# Editing an antibody against a bacterial DUF2642 protein

The surface covered by this antibody Fv was a largely helical patch of a bacterial DUF2642 domain-containing protein, bordered by loops and strands. It mixed arginines and aspartates with nonpolar side chains.

Target: METGRHPDLIGISRELRRQLDATLLAEQHAARAAAIRRTTLRDRMLNLADADSSALVTTSDGHLHRGVVASVGADHITMTDEGTSRLVMLRSIVSVEVRP

Starting antibody: VH: EVQLVQSGAEVKKPGDSLKISCKGSGYDFLNHNLGWVRQKPGKGLEWMGIITPWVSDARYSPSSLGQVSISVDKSISTAYLQWSSLKASDTAMYYCARRTVTETDSGNSRYFDYWGQGTLVTVSS VL: QSVLTQPPSVSAAPGQKVTISCSGSNSNIGSNYVSWYQQLPETAPKLLIYENNKRPSGIPDRFSGSKSGTSATLGITGLQTGDEADYYCGTVDGRRSSWVFGTGTKVTVL

Computed backbone of the complex, before any changes:
């Protein structure tokens, strides 16, 4: 009898591979969804920069950042307030308020 | 397929009010600014203003400020250009155009990548 | 508002090359990306060139763009009758939320 033809072991091995494949696929989908969500925030911030919008940005450390959204990079935004510029990381942004 | 579909042609008299529309489809309406551009008979393109739909906030060219109102209805992915009192000089073709802003090594690039078919507004005594 | 000056018209025979200039200043072309728009007769404008020299999908490579200093240039090689249109440059005018189009150039194929 050749290795790998045992009926019970073949069935168990296929089920384990199927479960592993499903887990890896789910992790890949989760990573893509997270990247899409971050891209959406970045696009929304690009739109504010395009309009020279003033915003109040709250970061995860609890700080408030007020100013005009001047530019948006790959992982950050630049805000200016009366000549002062600061860089705020996109991943640290928890809320954005736009002032008319 | 990205589409911007505008409301039909209008024939008006001076003093009339008017609201024309631009409906976006085939993309996430809230992820792009949207501009309005006019073209008077025999003339070139003139930018009027831009709106940021997800916050409903508009910016205007100097010639358009106080003369028109730009707004959106997010629930139906539609932008509007509105006059409270039309003038004969408002006779023009009006386009809406989707704004795209991208990050580059040297900052942000911006351009109008999709355009509506235009709405002809004729204002005559 | 700034003015982006373009020649009113240019013309050439089929198969030849035309160039269209767009002259501005440091506050518009000099500091910002330029895009170009084609308006065929009786139609809406269409994006032709973005980021000074990039073509969106579906625009043939006989259309090219460049920028130097405060001027931008659109080039059309292999001119075809279907290229008869008005062409406009566009860019930011001072502030990011402001915009200006060029005066427009009519291309005629002889």
């Amino acid at each position: 009898m050749e290795t790998g033809r045992h009926p019970d072991l073949i069935g168990i091995s296929r089920e384990l591979r199927r479960q592993l494949d499903a887990t890896l696929l789910a992790e890949q989908h989760a990573a893509r969804a997270a990247a899409i969500r971050r891209t959406t925030l970045r696009d929304r911030m690009l739109n504010l920069a395009d309009a020279d919008s003033s915003a109040l940005v709250t970061t995860s450390d609890g700080h408030l950042h007020r100013g005009v959204v001047a530019s948006v990079g790959a992982d950050h935004i630049t805000m200016t307030d009366e000549g002062t510029s600061r860089l705020v990381m996109l991943r640290s942004i928890v809320s954005v308020e736009v002032r008319p | 397929e990205v589409q911007l579909v505008q409301s039909g042609a209008e024939v008006k008299k001076p003093g009339d009010s008017l609201k024309i529309s631009c409906k976006g489809s085939g993309y996430d309406f809230l992820n792009h600014n949207l501009g309005w551009v006019r073209q008077k008979p025999g003339k070139g393109l003139e930018w009027m203003g831009i709106i940021t739909p997800w916050v409903s906030d508009a910016r205007y060219s100097p010639s358009s400020l106080g003369q028109v109102s730009i707004s959106v209805d997010k629930s139906i992915s539609t932008a509007y250009l509105q006059w409270s009192s039309l003038k004969a000089s408002d006779t023009a073709m009006y386009y809406c155009a989707r704004r795209t802003v991208t990050e580059t090594d040297s900052g942000n690039s911006r351009y109008f990548d999709y355009w509506g078919q235009g709405t002809l507004v004729t204002v005559s005594s | 508002q700034s003015v982006l000056t373009q020649p009113p018209s240019v013309s050439a025979a089929p198969g030849q090359k035309v160039t269209i200039s767009c002259s501005g200043s440091n506050s518009n072309i000099g500091s910002n990306y330029v895009s170009w728009y084609q308006q065929l007769p009786e139609t809406a404008p269409k994006l032709l060139i973005y980021e000074n020299n990039k073509r969106p999908s579906g625009i043939p490579d006989r259309f090219s763009g460049s920028k130097s200093g405060t001027s931008a240039t659109l080039g059309i090689t292999g001119l075809q009758t279907g290229d008869e249109a008005d062409y406009y440059c566009g860019t930011v005018d001072g502030r990011r939320s402001s915009w200006v189009f060029g005066t427009g150039t009519k291309v005629t194929v002889l």

All structures and binding effects were predicted by computation, and none was measured. Numbering ran sequentially along each chain, without an antibody numbering scheme. Each variant was compared with the working design, the best up to that point.

## Variant 1: heavy-chain Thr30

Threonine went in place of heavy-chain Leu30, which lay against target Arg44. The predicted effect was negative, and leucine stayed. The variant could not be placed reliably on the target, so contacts offered no explanation.

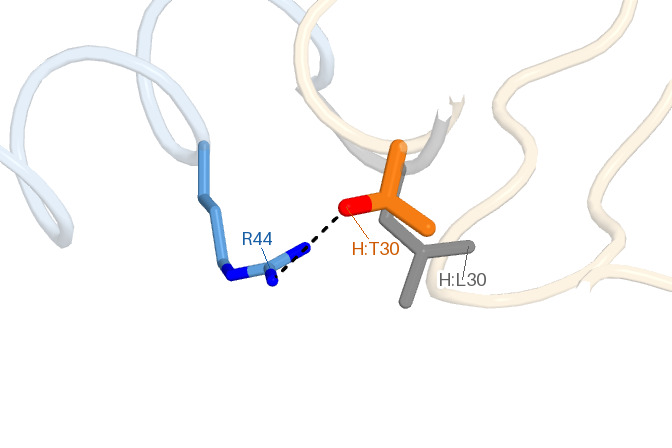
Threonine (orange) in place of heavy-chain Leu30 (gray), beside target Arg44 (blue). The close-ups each come from a single predicted structure, whose polar contacts are dashed; a bond that most other predictions lack is treated as absent in the text.

## Variant 2: heavy-chain Met52, Phe55, Lys99 and Asn110

Methionine went in place of heavy-chain Thr52, which grazed the target, and phenylalanine in place of Val55, which touched target Val98. Lysine and asparagine replaced heavy-chain Arg99 and Arg110, both salt-bridged to target Asp50.

This poorer predicted binder was dropped. Both new nonpolar residues reached target Leu48 and lysine kept its salt bridge, but asparagine offered Asp50 only a hydrogen bond. Reduced charge pairing may have outweighed the added packing.

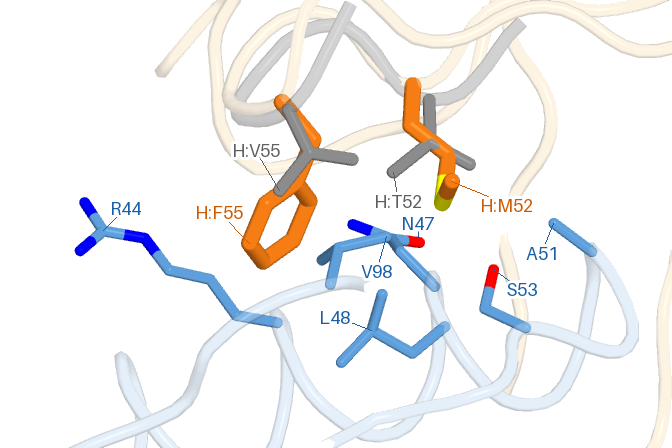
Heavy-chain edits to Met52 and Phe55, with target Leu48, Ala51 and Val98.

## Variant 3: heavy-chain Tyr103

Tyrosine went in place of heavy-chain Glu103, which formed a salt bridge with target Arg42 and touched Gly73. The prediction was essentially unchanged, so glutamate remained. The ring rested on target Arg42, Gly73 and Ala74, perhaps offsetting the lost bridge.

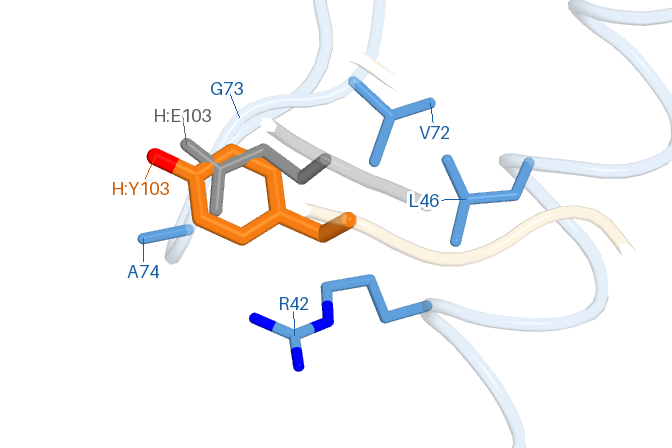
Tyrosine in place of heavy-chain Glu103, with target Arg42, Gly73 and Ala74.

## Variant 4: heavy-chain Ser33, light-chain Val97

Serine went in place of heavy-chain Asn33, hydrogen-bonded to target Asn47 and Asp50, and valine in place of light-chain Ser97, hydrogen-bonded to target Asp50 and Asp52. The variant scored below the working design. Serine only brushed Asn47, while valine leaned on target Ala51 and Asp52. The missing hydrogen bonds were a likely cost.

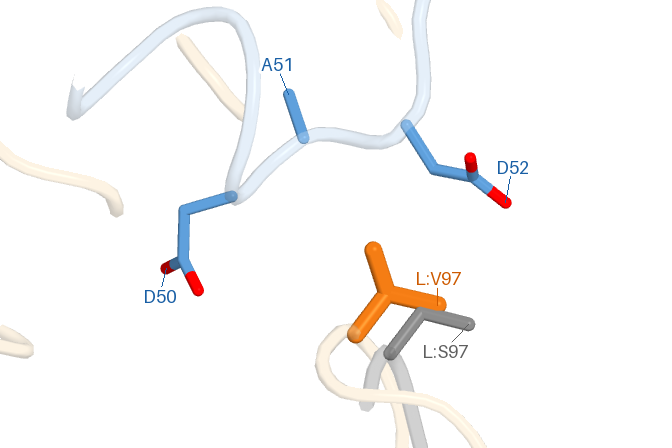
Valine in place of light-chain Ser97 near target Asp50 and Asp52, with the old binder overlaid on the new pose.

## Variant 5: heavy-chain Asn99, light-chain Tyr95, Glu96 and Lys97

Asparagine went in place of heavy-chain Arg99, a partner of target Asp50. Tyrosine, glutamate and lysine replaced light-chain Arg95, Arg96 and Ser97, which respectively grazed, salt-bridged and hydrogen-bonded target Asp52.

A large predicted loss ruled the set out. No dependable pose emerged, but removing arginines from an acidic patch plausibly spoiled the charge match.

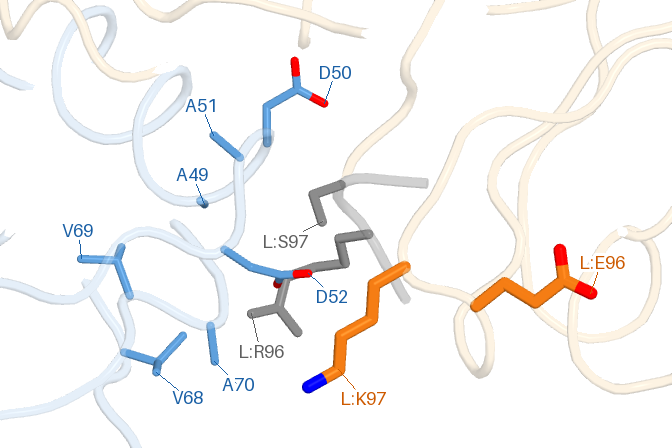
Light-chain edits to Glu96 and Lys97, overlaid on the earlier pose near target Asp50 and Asp52.

## Variant 6: heavy-chain Tyr30, light-chain Asp97

Tyrosine went in place of heavy-chain Leu30, against target Arg44, and aspartate in place of light-chain Ser97, bonded to target Asp50 and Asp52. The pair was computed to be strongly unfavorable and was discarded. The pose was uncertain, though repulsion between aspartates may have contributed.

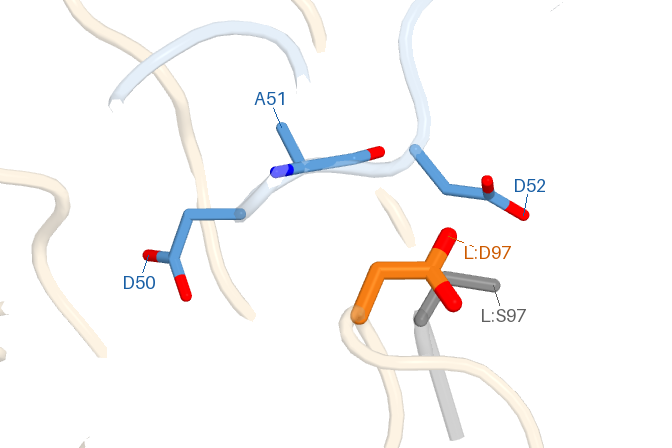
Aspartate in place of light-chain Ser97, with target Asp50, Ala51 and Asp52.

## Variant 7: heavy-chain Asn57 and Lys59

Asparagine went in place of heavy-chain Asp57, which skimmed target Ser53, Val98 and Pro100. Lysine replaced heavy-chain Arg59, which touched target Ala51 and hydrogen-bonded to its backbone.

The result was a predicted gain, and both edits entered the working design. Asparagine remained peripheral, while lysine bonded to the backbones of target Ala51 and Asp52. Those bonds, or shedding negative charge near an acidic loop, could have helped.

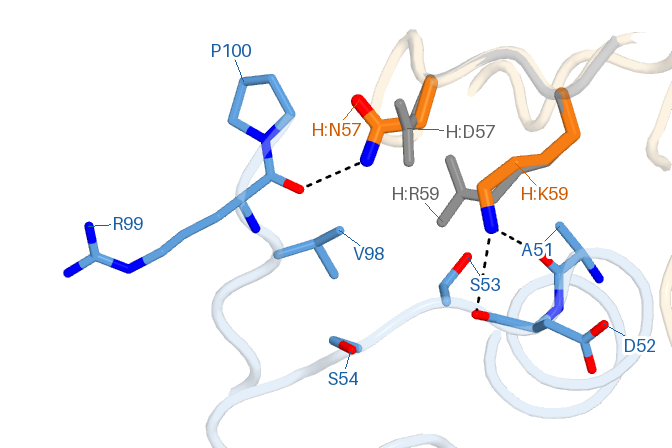
Heavy-chain edits to Asn57 and Lys59, with target Ala51, Asp52 and Val98.

## Variant 8: heavy-chain Thr30, Asp57, Tyr103 and Ser108

Threonine went in place of heavy-chain Leu30, against target Arg44, and aspartate in place of the peripheral heavy-chain Asn57. Tyrosine and serine replaced heavy-chain Glu103 and Asn108, partners of target Arg42 and the Val72 backbone.

This combination scored below the working design. Threonine hydrogen-bonded to Arg44 and tyrosine to the Val72 backbone, but serine made no lasting contact. Shortening that side chain or restoring the acid may have hurt.

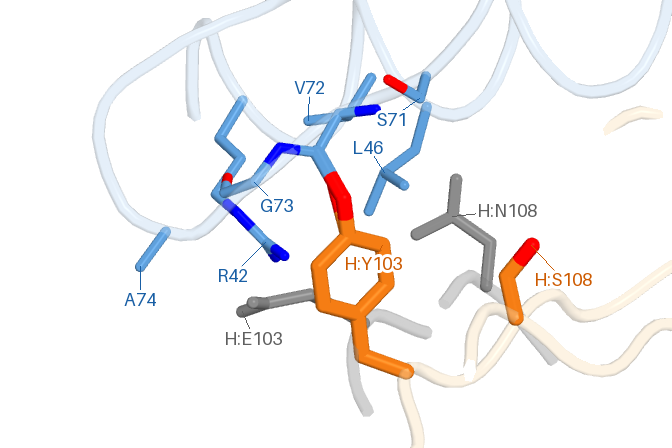
Heavy-chain edits to Tyr103 and Ser108, with target Arg42, Leu46 and Val72.

## Variant 9: heavy-chain Lys30, Leu103 and Ile110, light-chain Lys95

Lysine, leucine and isoleucine went in place of heavy-chain Leu30, Glu103 and Arg110, which met target Arg44, Arg42 and Asp50, respectively. Lysine also replaced light-chain Arg95, which lacked a steady contact.

The predicted effect was negative, and nothing was kept. Leucine and isoleucine could not maintain the salt bridges, and heavy-chain Lys30 brought like charge near target Arg44, suggesting an electrostatic penalty.

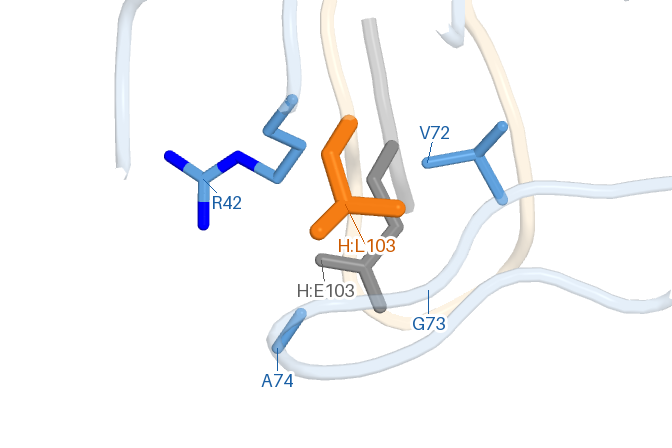
Leucine in place of heavy-chain Glu103, with target Arg42, Gly73 and Ala74.

## Variant 10: heavy-chain Ile33, Lys99, Val103 and Val108

Isoleucine and lysine went in place of heavy-chain Asn33 and Arg99, both partners of target Asp50. Valines replaced heavy-chain Glu103 and Asn108, which held target Arg42 and Val72.

A far poorer predicted binder resulted and was set aside. It had no trustworthy pose, but the nonpolar replacements presumably sacrificed polar bonds across the site.

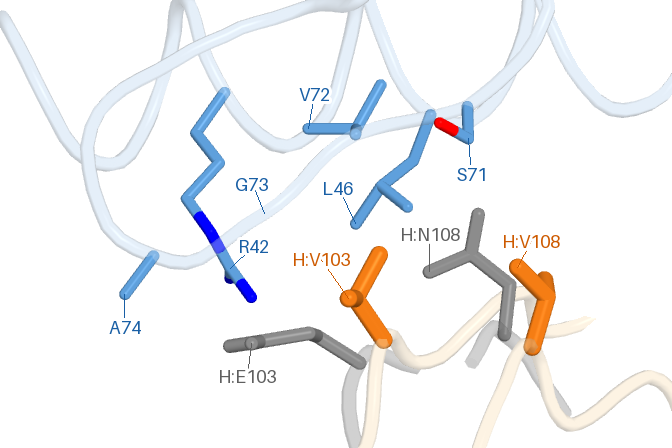
Heavy-chain edits to Val103 and Val108, overlaid on the earlier pose near target Arg42 and Val72.

## Variant 11: heavy-chain Tyr103

Tyrosine again went alone in place of heavy-chain Glu103, the salt-bridge partner of target Arg42. The edit was computed to be favorable and was kept.

The ring covered target Arg42, Gly73 and Ala74, where small residues probably suited its flat face. It had made those contacts in variant 3 without benefit, so its value apparently depended on heavy-chain Asn57, Lys59 or both. The contacts did not reveal why.

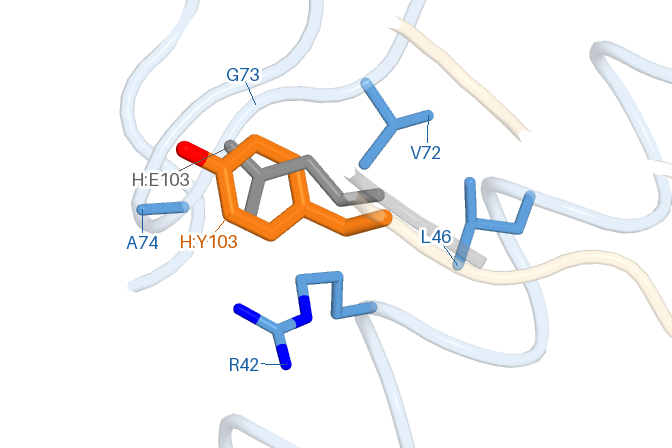
Tyrosine in place of heavy-chain Glu103, with target Arg42, Gly73 and Ala74.

## Variant 12: heavy-chain Thr30 and Phe54, light-chain Glu94 and Asn97

Threonine went in place of heavy-chain Leu30, by then only grazing target Arg44 and Asn47. Phenylalanine replaced heavy-chain Trp54, which contacted target Arg44, Met45, Leu48 and Val96. Glutamate replaced light-chain Gly94, which had no steady partner, and asparagine replaced light-chain Ser97, against target Asp52.

The variant scored above the working design and succeeded it. Threonine made a backbone hydrogen bond with Arg44, and asparagine bonded to Asp52. Phenylalanine retained only Arg44, and glutamate found no lasting contact. The new bonds may have compensated for the smaller ring, though no edit could be credited alone.

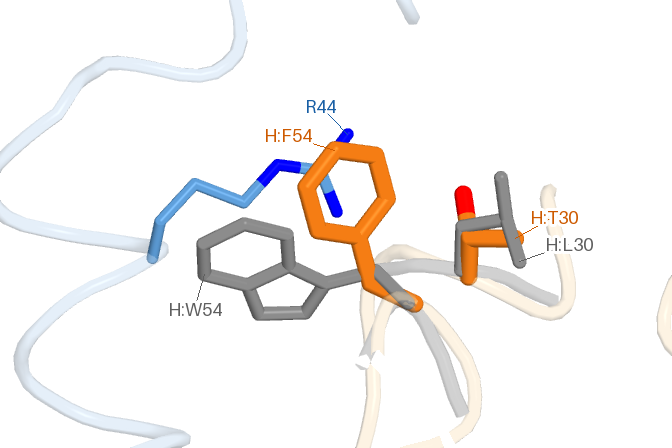
Heavy-chain edits to Thr30 and Phe54 near target Arg44, with the old binder overlaid on the new pose.

## Variant 13: heavy-chain Thr27, Leu31, Val54 and Ile110

Threonine went in place of heavy-chain Tyr27, which had no steady contact, and leucine in place of Asn31, bonded to target Thr39 and Asn47. Valine and isoleucine replaced heavy-chain Phe54 and Arg110, partners of target Arg44 and Asp50.

The predicted loss was large, and the working design stood. Without a reliable pose, lost polar and aromatic contacts were only a plausible cause.

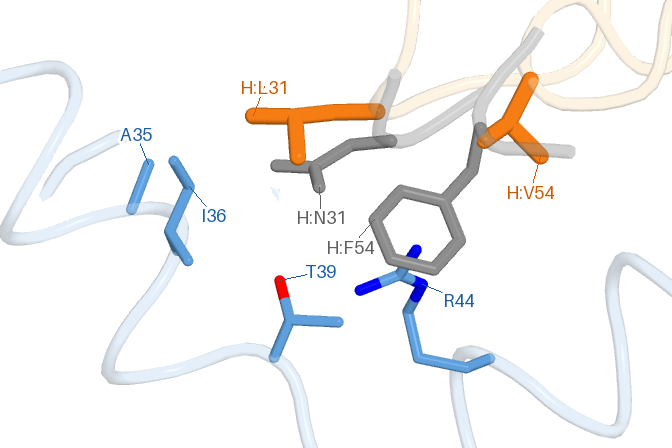
Heavy-chain edits to Leu31 and Val54, with target Thr39 and Arg44.

## Variant 14: heavy-chain Tyr29 and Val50

Tyrosine went in place of heavy-chain Phe29, which lacked a target partner, and valine in place of heavy-chain Ile50, against target Asp50 and Ala51. The predicted effect was about neutral, and neither was adopted. Tyrosine gained no contact and valine kept only Ala51, suggesting that the lost packing mattered little.

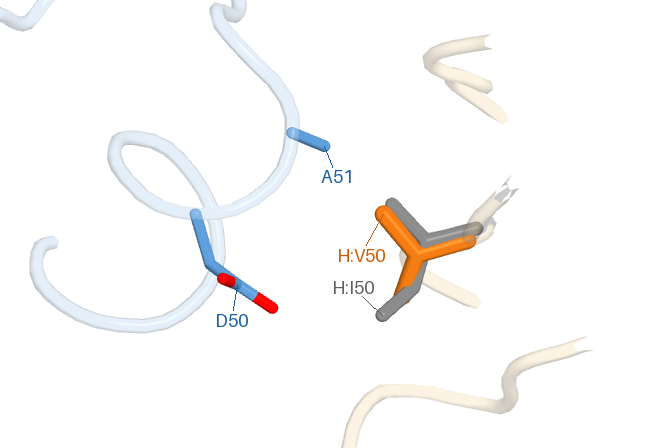
Valine in place of heavy-chain Ile50, with target Asp50 and Ala51.

## Variant 15: heavy-chain Tyr33 and Leu54

Tyrosine went in place of heavy-chain Asn33, bonded to target Asn47 and Asp50, and leucine in place of heavy-chain Phe54, against target Arg44. The pair scored far below the working design. Its placement was unresolved, but crowding a polar site or removing the ring from Arg44 could have been responsible.

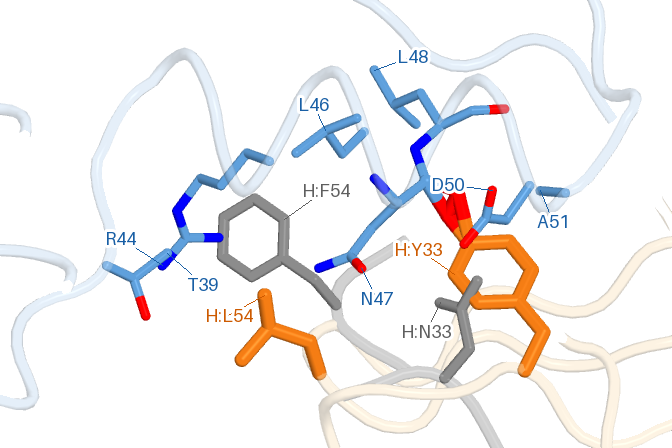
Heavy-chain edits to Tyr33 and Leu54, with target Arg44, Asn47 and Asp50.

## The final design

Variant 12 was the best overall, a far better predicted binder than the start, with moderate confidence in its modelled interface. It carried heavy-chain Thr30, Phe54, Asn57, Lys59 and Tyr103, and light-chain Glu94 and Asn97.

Final antibody: VH: EVQLVQSGAEVKKPGDSLKISCKGSGYDFTNHNLGWVRQKPGKGLEWMGIITPFVSNAKYSPSSLGQVSISVDKSISTAYLQWSSLKASDTAMYYCARRTVTYTDSGNSRYFDYWGQGTLVTVSS VL: QSVLTQPPSVSAAPGQKVTISCSGSNSNIGSNYVSWYQQLPETAPKLLIYENNKRPSGIPDRFSGSKSGTSATLGITGLQTGDEADYYCGTVDERRNSWVFGTGTKVTVL

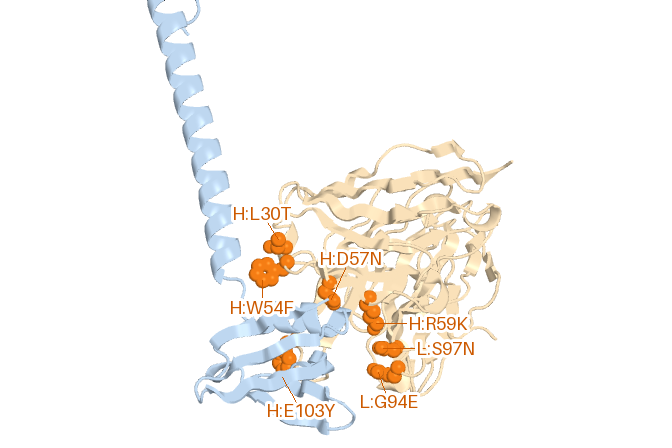
The final complex, with the target pale blue, the binder pale orange and changed side chains as orange spheres.

## What the predictions favored

The predictions favored positive charge and hydrogen-bond donors around target Asp50, supplied by heavy-chain Asn33, Arg99 and Arg110. Every variant that altered one of these fared worse, although always alongside other edits. Target Asp52 was similarly served by heavy-chain Lys59 and light-chain Asn97, while heavy-chain Asn31, Asn33 and Thr52 hydrogen-bonded to target Asn47.

Aromatic rings appeared to suit the target's arginines: phenylalanine or tryptophan at heavy-chain 54 against Arg44, and tyrosine at heavy-chain 103 against Arg42, once heavy-chain Asn57 and Lys59 were present.

The combined edits argued against nonpolar replacements for the bonding asparagines, aliphatic residues at heavy-chain 54, charged or nonpolar residues at light-chain 97, and positive charge beside target Arg44. Context also mattered, since heavy-chain Thr30 was a predicted loss alone yet belonged to the best design.